The starting design was a 63-residue helical minibinder set against a thioredoxin domain-containing protein.

Target sequence: MVSLKESLGKITIVDFWASWCGPCRAENPNMVALYKDFHSKGLNIIGVSLDKDAAKWKEAIAKDKLVWTQVSHLKYWDEPIAAQYQVQVIPAPFILDASGKLIAKDLKGEALRAKIAELLSK

Starting binder: SHPSMKEMYEMEKYYMKKGDKEGLRKLFKEAERAYSYYYKNGLKDSYDAIAYLLFLVFLRNQI

Here is the predicted structure of the unmutated complex.
């Protein structure tokens, strides 16, 4: 039986976003910088997209350089992962520890970077 | 074998509505088996595997 610790980073961000979401696209450069700076230190990111059009989703991944794991059922607001997590507004980052426990959410910009740096300095 | 992700989401909704924590724990074990299958077969980055992983994360925070 594979444990959550084997599949998650020391810290994992689950980032609910979409190619059509202006604020998501504006935050993506910050997410790329975080990944570049902290991935080797134990940060993973999982993108869950509320896109409906596969081509626009993949184009946005390429343009914004979102090189981490990406998933979508291409169901817009009917995305079942988003429904399960009760996401009603995007972007919606969830921050998890290595065991999968939710430790923070809805941080962005410098607040998000500061939190990630703090968690990964321990 | 393992339940489909559609079945997993439906069972989770049912147990959550009922407040049935034992049902949720059984569902967690089923999702672990499904996820472990993908992981051990080199498919841990597939869409289905990630959906199971995030399902496990959600349940961990409920039980």
């Amino acid at each position: 039986m594979v444990s959550l610790k084997e599949s998650l980073g020391k810290i994992t961000i689950v980032d609910f976003w979409a190619s059509w979401c202006g604020p998501c696209r504006a935050e993506n450069p910050n997410m790329v910088a975080l990944y570049k700076d902290f991935h080797s230190k134990g940060l993973n990111i999982i993108g869950v997209s509320l896109d409906k059009d596969a081509a626009k989703w993949k184009e946005a991944i390429a343009k914004d350089k979102l090189v981490w794991t990406q998933v979508s059922h291409l169901k817009y607001w009917d995305e079942p992962i988003a429904a399960q997590y009760q996401v009603q507004v995007i972007p919606a980052p969830f921050i998890l520890d290595a065991s999968g426990k939710l430790i923070a959410k809805d941080l962005k910009g410098e607040a998000l970077r500061a939190k990630i740096a703090e968690l990964l300095s321990k | 074998s393992h339940p489909s992700m559609k079945e997993m989401y439906e069972m989770e909704k049912y147990y959550m509505k009922k407040g049935d924590k034992e049902g949720l724990r059984k569902l967690f074990k089923e999702a672990e088996r499904a996820y472990s299958y993908y992981y051990k077969n080199g498919l841990k980055d597939s869409y289905d595997a990630i959906a199971y992983l995030l399902f496990l994360v959600f349940l961990r925070n409920q039980i």

The binder's third helix carried most of the interface, laying Ile50, Leu53, Leu54 and Val57 across a hydrophobic target surface that included Leu8, Val14, Val71, Ile81 and Leu96. Its second helix covered the target's N-terminus, while the first reached target Pro80 and Gln84. Every structure and binding effect described here was computed, not measured. Each round was compared with the incumbent, the best design up to that point.

Round 1 combined Tyr9→Phe/Tyr39→Arg/Asp45→Asn. Tyr9, in the first helix, had rested against target Pro80 and Gln84, Tyr39 in the second against Val2, and the loop residue Asp45 had only grazed Thr69. Predicted binding, given these substitutions, stayed level, and they were set aside. Phe9 kept the same partners, Arg39 added a salt bridge to target Glu6, and Asn45 hydrogen-bonded to Thr69. Binder Ser36, however, lost its hold on target Met1 and the Val2 backbone, which may have offset the gains.

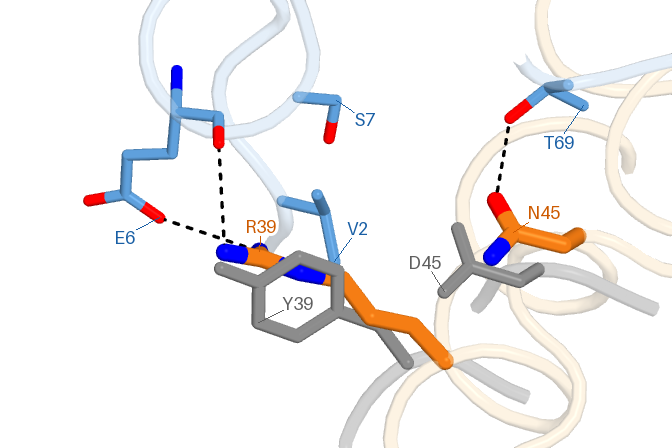
Tyr39→Arg/Asp45→Asn, with old side chains in gray, new ones in orange, and target Val2, Glu6, Ser7 and Thr69 in blue. Each close-up shows one of several predicted models, with close polar atoms joined by dashes; the text goes by what most predictions agree on, which may be fewer bonds.

Round 2 made Ile50→Val in the third helix, where isoleucine had touched target Thr69 and Val71. This variant was expected to bind more strongly than the incumbent, and replaced it. Valine, shorter by a carbon, retained only Val71. It may have let the helix settle more easily, though the contacts alone did not explain the gain.

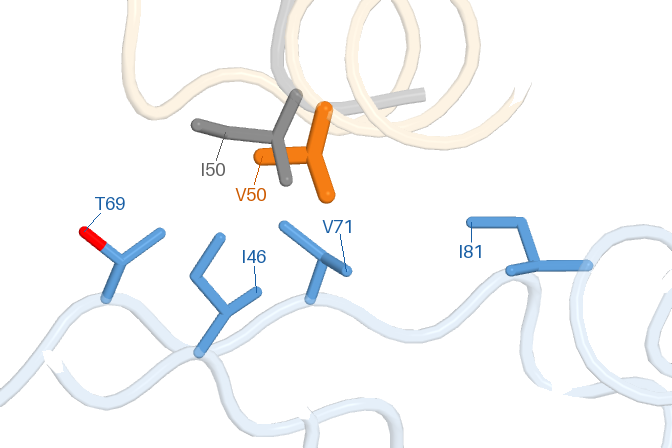
Ile50→Val among target Ile46, Thr69, Val71 and Ile81.

Round 3 tried Val57→Ile, farther along that helix, where valine met target Leu96 and Gly100. With isoleucine introduced, modelled binding weakened, so valine stayed. Ile57 kept Leu96 and reached target Leu8 but left Gly100. A larger side chain that still branched next to the backbone probably fitted this space awkwardly.

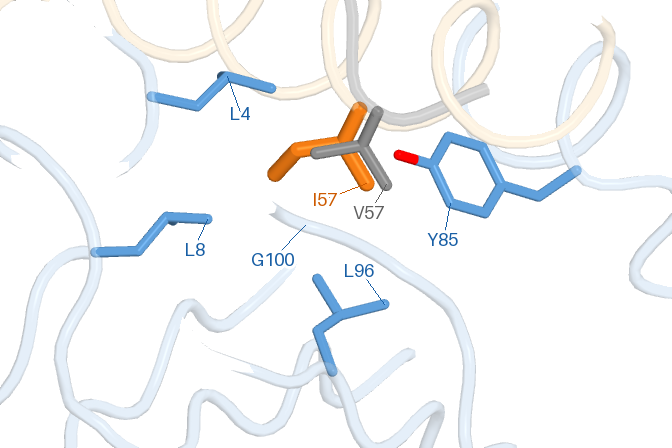
Val57→Ile with target Leu4, Leu8, Tyr85, Leu96 and Gly100.

Round 4 introduced Phe28→Tyr in the second helix, at a ring that just brushed target Leu4. The computed outcome was no real change in binding, and the incumbent stood. Tyrosine remained equally peripheral, suggesting that its hydroxyl had little to engage. Elsewhere, binder Arg60 gained a hydrogen bond to the backbone of target Ser99.

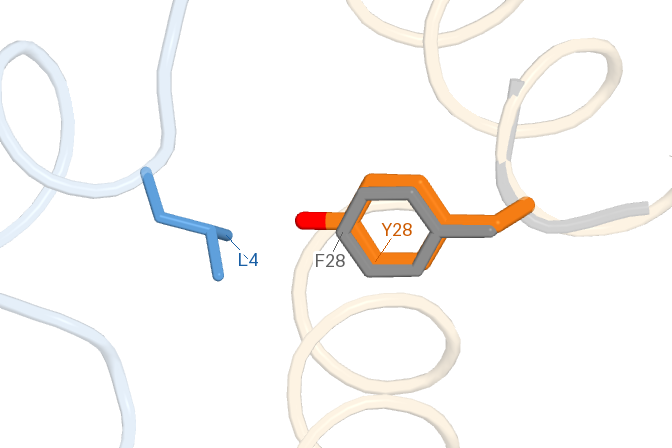
Phe28→Tyr near target Leu4.

Round 5 reversed a charge with Arg33→Glu, at a second-helix position lying against target Met1. Here the substitution kept predicted binding steady and was not retained. Glutamate touched Met1 too, so the contact probably depended little on charge.

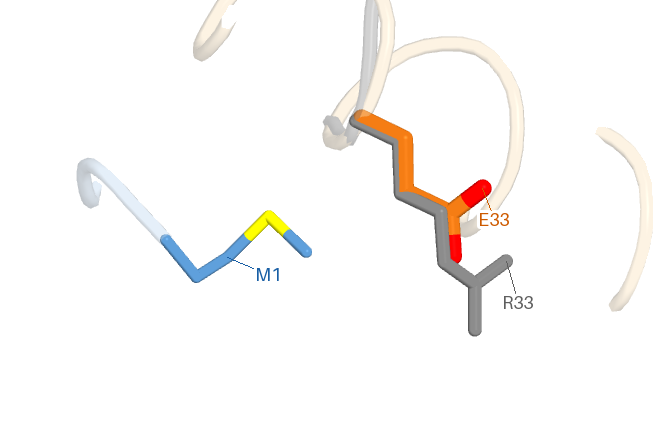
Arg33→Glu beside target Met1.

Round 6 brought Tyr35→Leu/Ser36→Leu/Phe55→Ser. In the second helix, Tyr35 had hydrogen-bonded to target Ser7 and Ser36 to the Val2 backbone, while Phe55 in the third had leaned on Gln84. Computed binding, given this trio, dropped sharply, and the variant was discarded. It could not be placed reliably on the target, leaving its contacts unknown. Leucine side chains cannot supply those hydrogen bonds, and serine offers little of a phenyl ring's surface, so any of the three could have contributed.

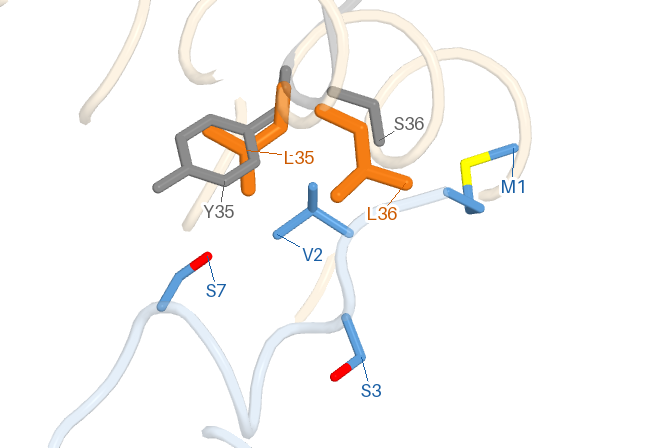
Tyr35→Leu/Ser36→Leu, with the variant laid onto the earlier design's pose, near target Met1, Val2, Ser3 and Ser7.

Round 7 tested Tyr47→Gln early in the third helix. In the incumbent, the ring spanned target Val71, Ser72, His73, Glu79 and Ile81, with a hydrogen bond to Glu79. The variant's expected binding was on par with the incumbent's, and tyrosine remained. Gln47 kept Val71 and hydrogen-bonded to the target backbone at Gln70 and Ser72, apparently making up for lost ring surface with polar contacts.

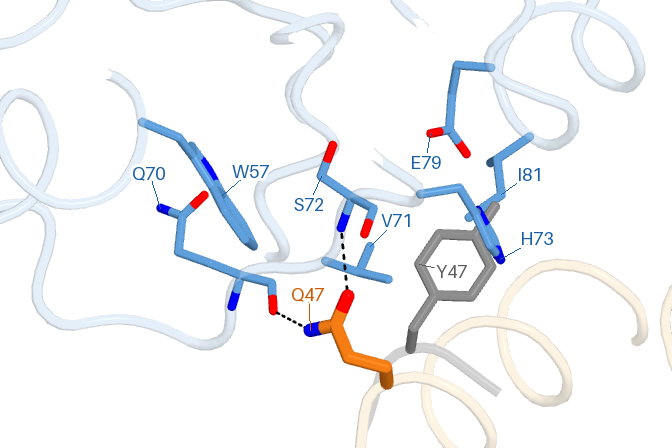
Tyr47→Gln with target Gln70, Val71, Ser72, His73, Glu79 and Ile81.

Round 8 joined Ser36→Asp/Ala49→Gly/Gln62→Asn. Ser36 had touched target Met1 and Val2, whereas the two third-helix residues had no lasting target contact. Once these were introduced, predicted binding improved, and all three entered the incumbent. Asp36 preserved serine's contacts, including the hydrogen bond to the Val2 backbone. Binder Phe58 gained a backbone hydrogen bond to target Tyr85, and Arg60 bonded to the Ser99 backbone. A carboxylate may suit the exposed backbone amides near an N-terminus, but no single substitution could be credited.

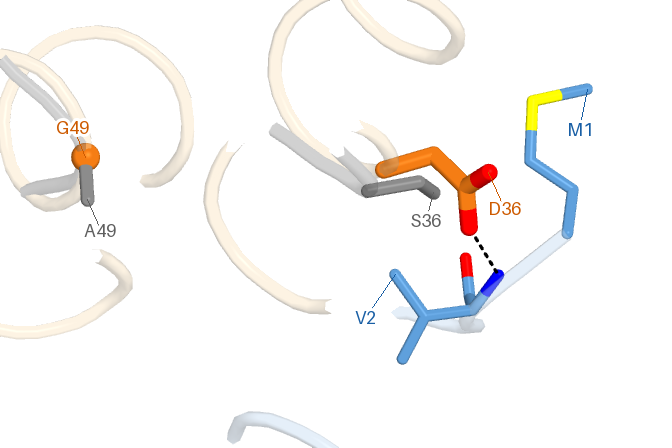
Ser36→Asp/Ala49→Gly with target Met1 and Val2.

Round 9 applied Lys6→Ser/Asp36→Ser/Val57→Ile. Lys6, in the first helix, had no regular partner on the target; Asp36 had held Met1 and Val2, and Val57 had met Leu96. The outcome was a predicted loss of binding, and none was kept. Ser6 remained unengaged, Ser36 retained only the backbone hydrogen bond, and Ile57 again reached target Leu8. Isoleucine was a plausible cause, having been unfavorable alone, although removing the aspartate might also have mattered.

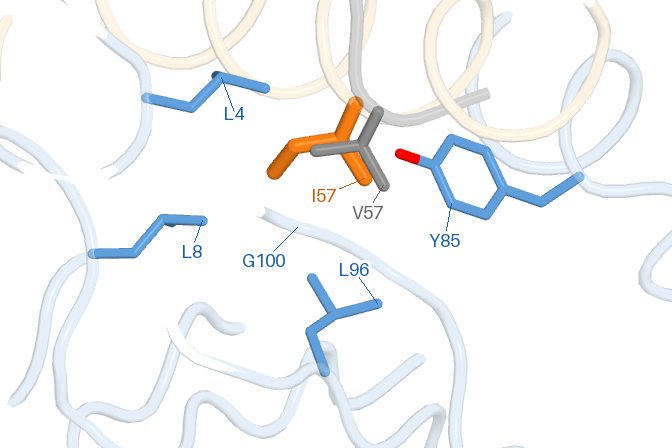
Val57→Ile amid target Leu4, Leu8, Tyr85, Leu96 and Gly100.

Round 10 made Arg60→Asn near the end of the third helix, where arginine hydrogen-bonded to the backbone of target Ser99. Here the substitution held modelled binding steady, leaving the incumbent in place. Asparagine made the same link and also touched target Leu4, suggesting that neither length nor positive charge was needed.

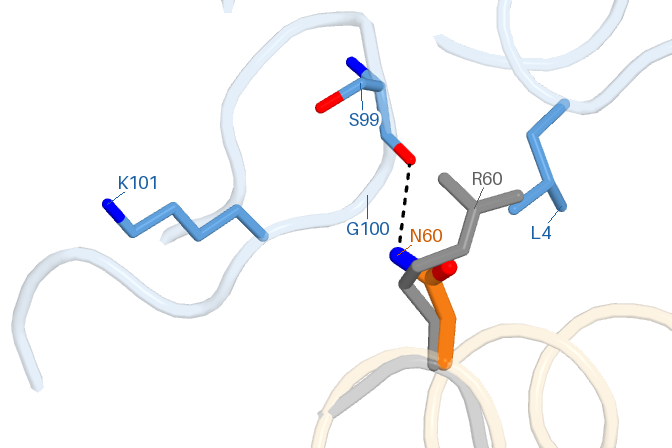
Arg60→Asn near target Leu4, Ser99, Gly100 and Lys101.

Round 11 tried Tyr47→Ile, replacing the ring that stretched from target Val71 and His73 across to Glu79 and Ile81. Predicted binding, given isoleucine, stayed level, and tyrosine was kept. Ile47 still met target Val71, Ser72 and His73 but gave up Glu79 and Ile81. As with glutamine, the hydrogen bond to Glu79 appeared dispensable.

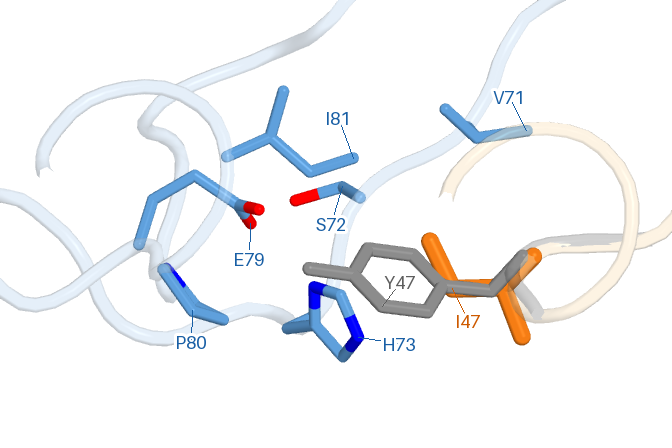
Tyr47→Ile facing target Val71, Ser72, His73, Glu79, Pro80 and Ile81.

Round 12 restored an original residue with Val50→Ile, where valine touched only target Val71. This variant was expected to bind about as well as the incumbent, which kept its valine. Isoleucine added target Ile46 and Thr69 to no evident benefit. Valine's advantage in round 2 may therefore have depended on the surrounding sequence.

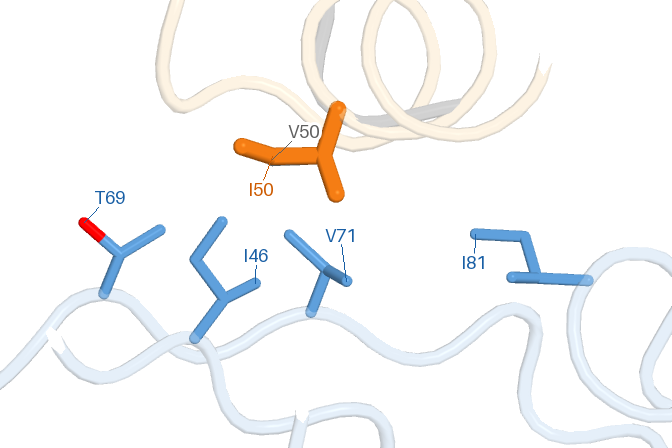
Val50→Ile among target Ile46, Thr69, Val71 and Ile81.

Round 13 introduced Asn61→Gly late in the third helix. Asparagine had lain against target Lys101 and Leu102 and hydrogen-bonded to the backbone of Gly100 and Leu102. With glycine in the binder, computed binding weakened, and the substitution was rejected. Gly61 made no persistent contact, and binder Phe58 lost its backbone bond to target Tyr85. The amide, able both to donate and to accept hydrogen bonds, had probably fastened the helix to this target loop; glycine may also have loosened the helix itself.

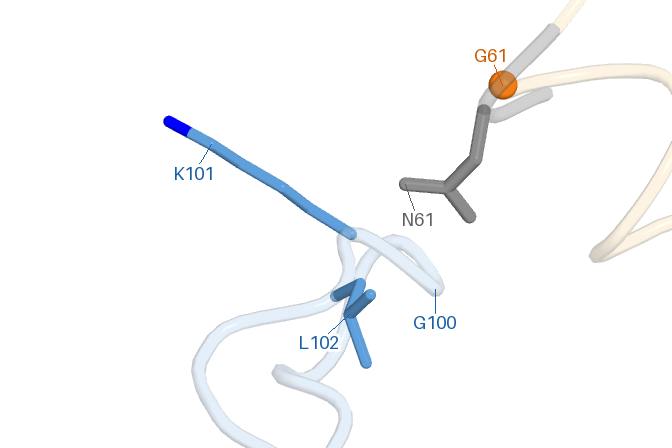
Asn61→Gly beside target Gly100, Lys101 and Leu102.

Round 14 tested Val57→Leu at the position facing target Leu96. The modelled outcome was no real change in binding, so valine remained. Leucine exchanged Leu96 for target Leu8, while the second helix's contacts shifted toward target Ser3. Since leucine was tolerated and its isomer isoleucine was not, shape seemed to matter more than volume here.

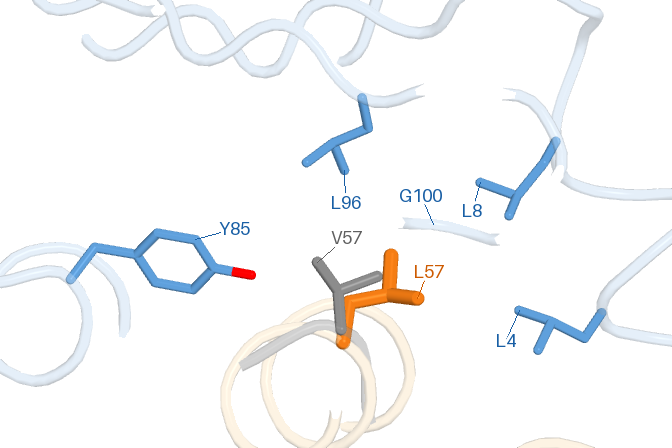
Val57→Leu with target Leu4, Leu8, Tyr85, Leu96 and Gly100.

Round 15 altered the third helix with Tyr47→Ser/Ala51→Lys/Phe58→Met. Tyr47 had covered the target loop around Val71, Ala51 had sat against Ile81, and Phe58 against Gln84 and Tyr85. Here the substitutions lowered predicted binding greatly and were dropped. Ser47 scarcely reached Val71, Lys51 met target His73 instead of Ile81, and Met58 kept its neighbors but lost the backbone hydrogen bond. Binder Asp45 also let go of target Thr69. Uncovering the loop while placing a long, charged residue by a hydrophobic patch was a likely cause, though the effects were not separated.

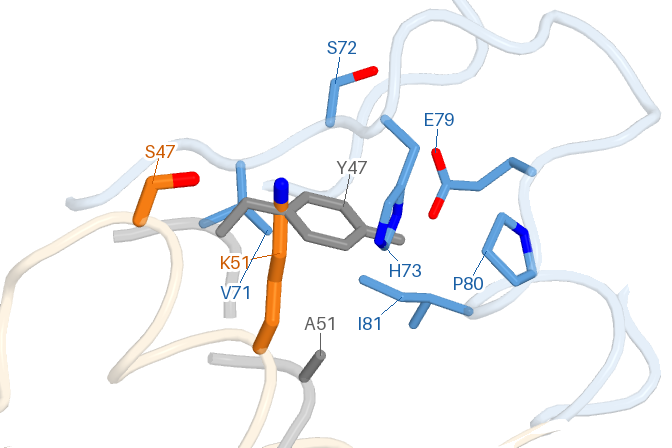
Tyr47→Ser/Ala51→Lys facing target Val71, Ser72, His73, Glu79, Pro80 and Ile81.

Round 16 made Pro3→Tyr in the binder's N-terminal loop, where proline had no stable contact with the target. The variant was expected to bind more strongly than the incumbent and took its place. Tyr3 did not engage the target either. Elsewhere, binder Glu12 gained a hydrogen bond to target Gln84, while Arg33 left target Met1 and Phe58 lost its backbone bond to Tyr85. An indirect effect on the first helix was possible, but the contacts gave no clear explanation.

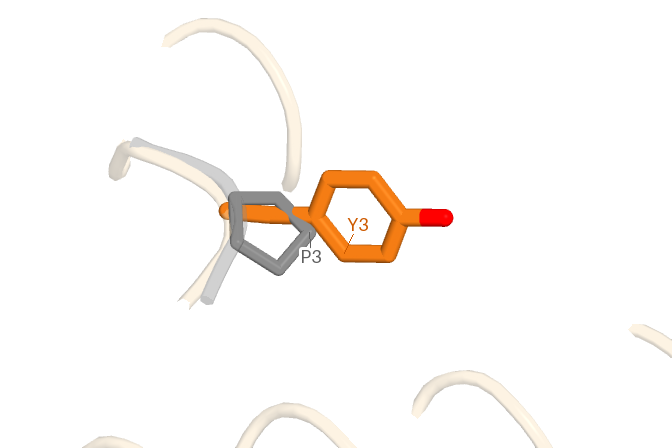
Pro3→Tyr, with no target residue close enough to be drawn.

Round 17 tried Leu56→Val, at a third-helix position resting on target Leu4. With valine introduced, predicted binding stayed about the same, and leucine was retained. The shorter side chain still reached Leu4, which apparently sufficed, while several second-helix contacts moved from target Val2 toward Ser3.

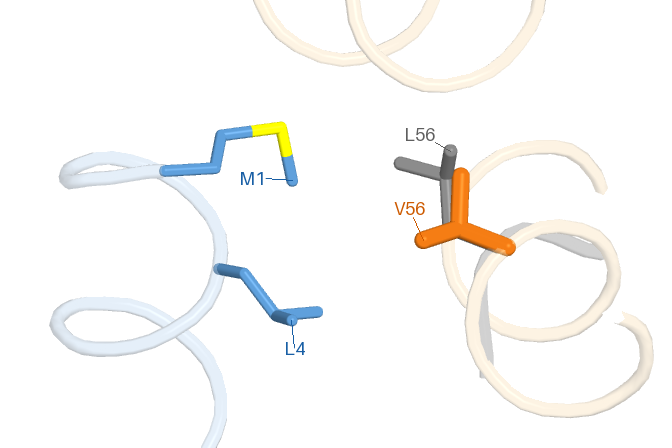
Leu56→Val near target Met1 and Leu4.

The best design overall was the one from round 16, carrying Pro3→Tyr/Ser36→Asp/Ala49→Gly/Ile50→Val/Gln62→Asn. It was predicted to bind far better than the starting design, with a confidently modelled interface.

Final binder: SHYSMKEMYEMEKYYMKKGDKEGLRKLFKEAERAYDYYYKNGLKDSYDGVAYLLFLVFLRNNI

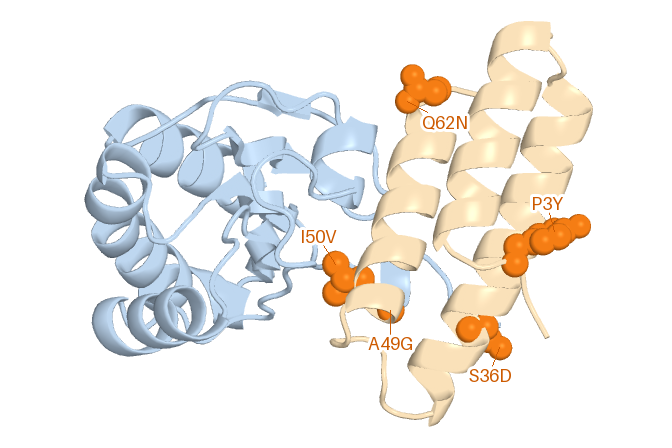
The final complex, with the target in pale blue, the binder in pale orange, and side chains that differ from the start as orange spheres.

The predictions favored a third helix with a hydrophobic face: Val50 and Ala51 against target Val71 and Ile81, Leu53 against Leu8, Leu54 against Val14 and Tyr85, and Phe55 and Phe58 over Gln84. Binder position 57 suited valine or leucine, and position 47 accepted tyrosine, glutamine or isoleucine, each large enough to cover target Val71. Around this core they favored polar side chains bonded to the target backbone, most clearly Asn61 at Gly100 and Leu102, along with arginine or asparagine at position 60 and Asp36 at target Val2. Tyrosine at binder position 3 helped for reasons that remained unclear.

They disfavored isoleucine at position 57 and glycine at 61. The largest predicted losses came from combinations, one removing the hydroxyls at 35 and 36 together with the ring at 55, the other removing the rings at 47 and 58 while placing lysine at 51. Extra contacts alone often brought no predicted gain, so the favored binder was one with a closely fitted hydrophobic center and its flanking hydrogen bonds intact.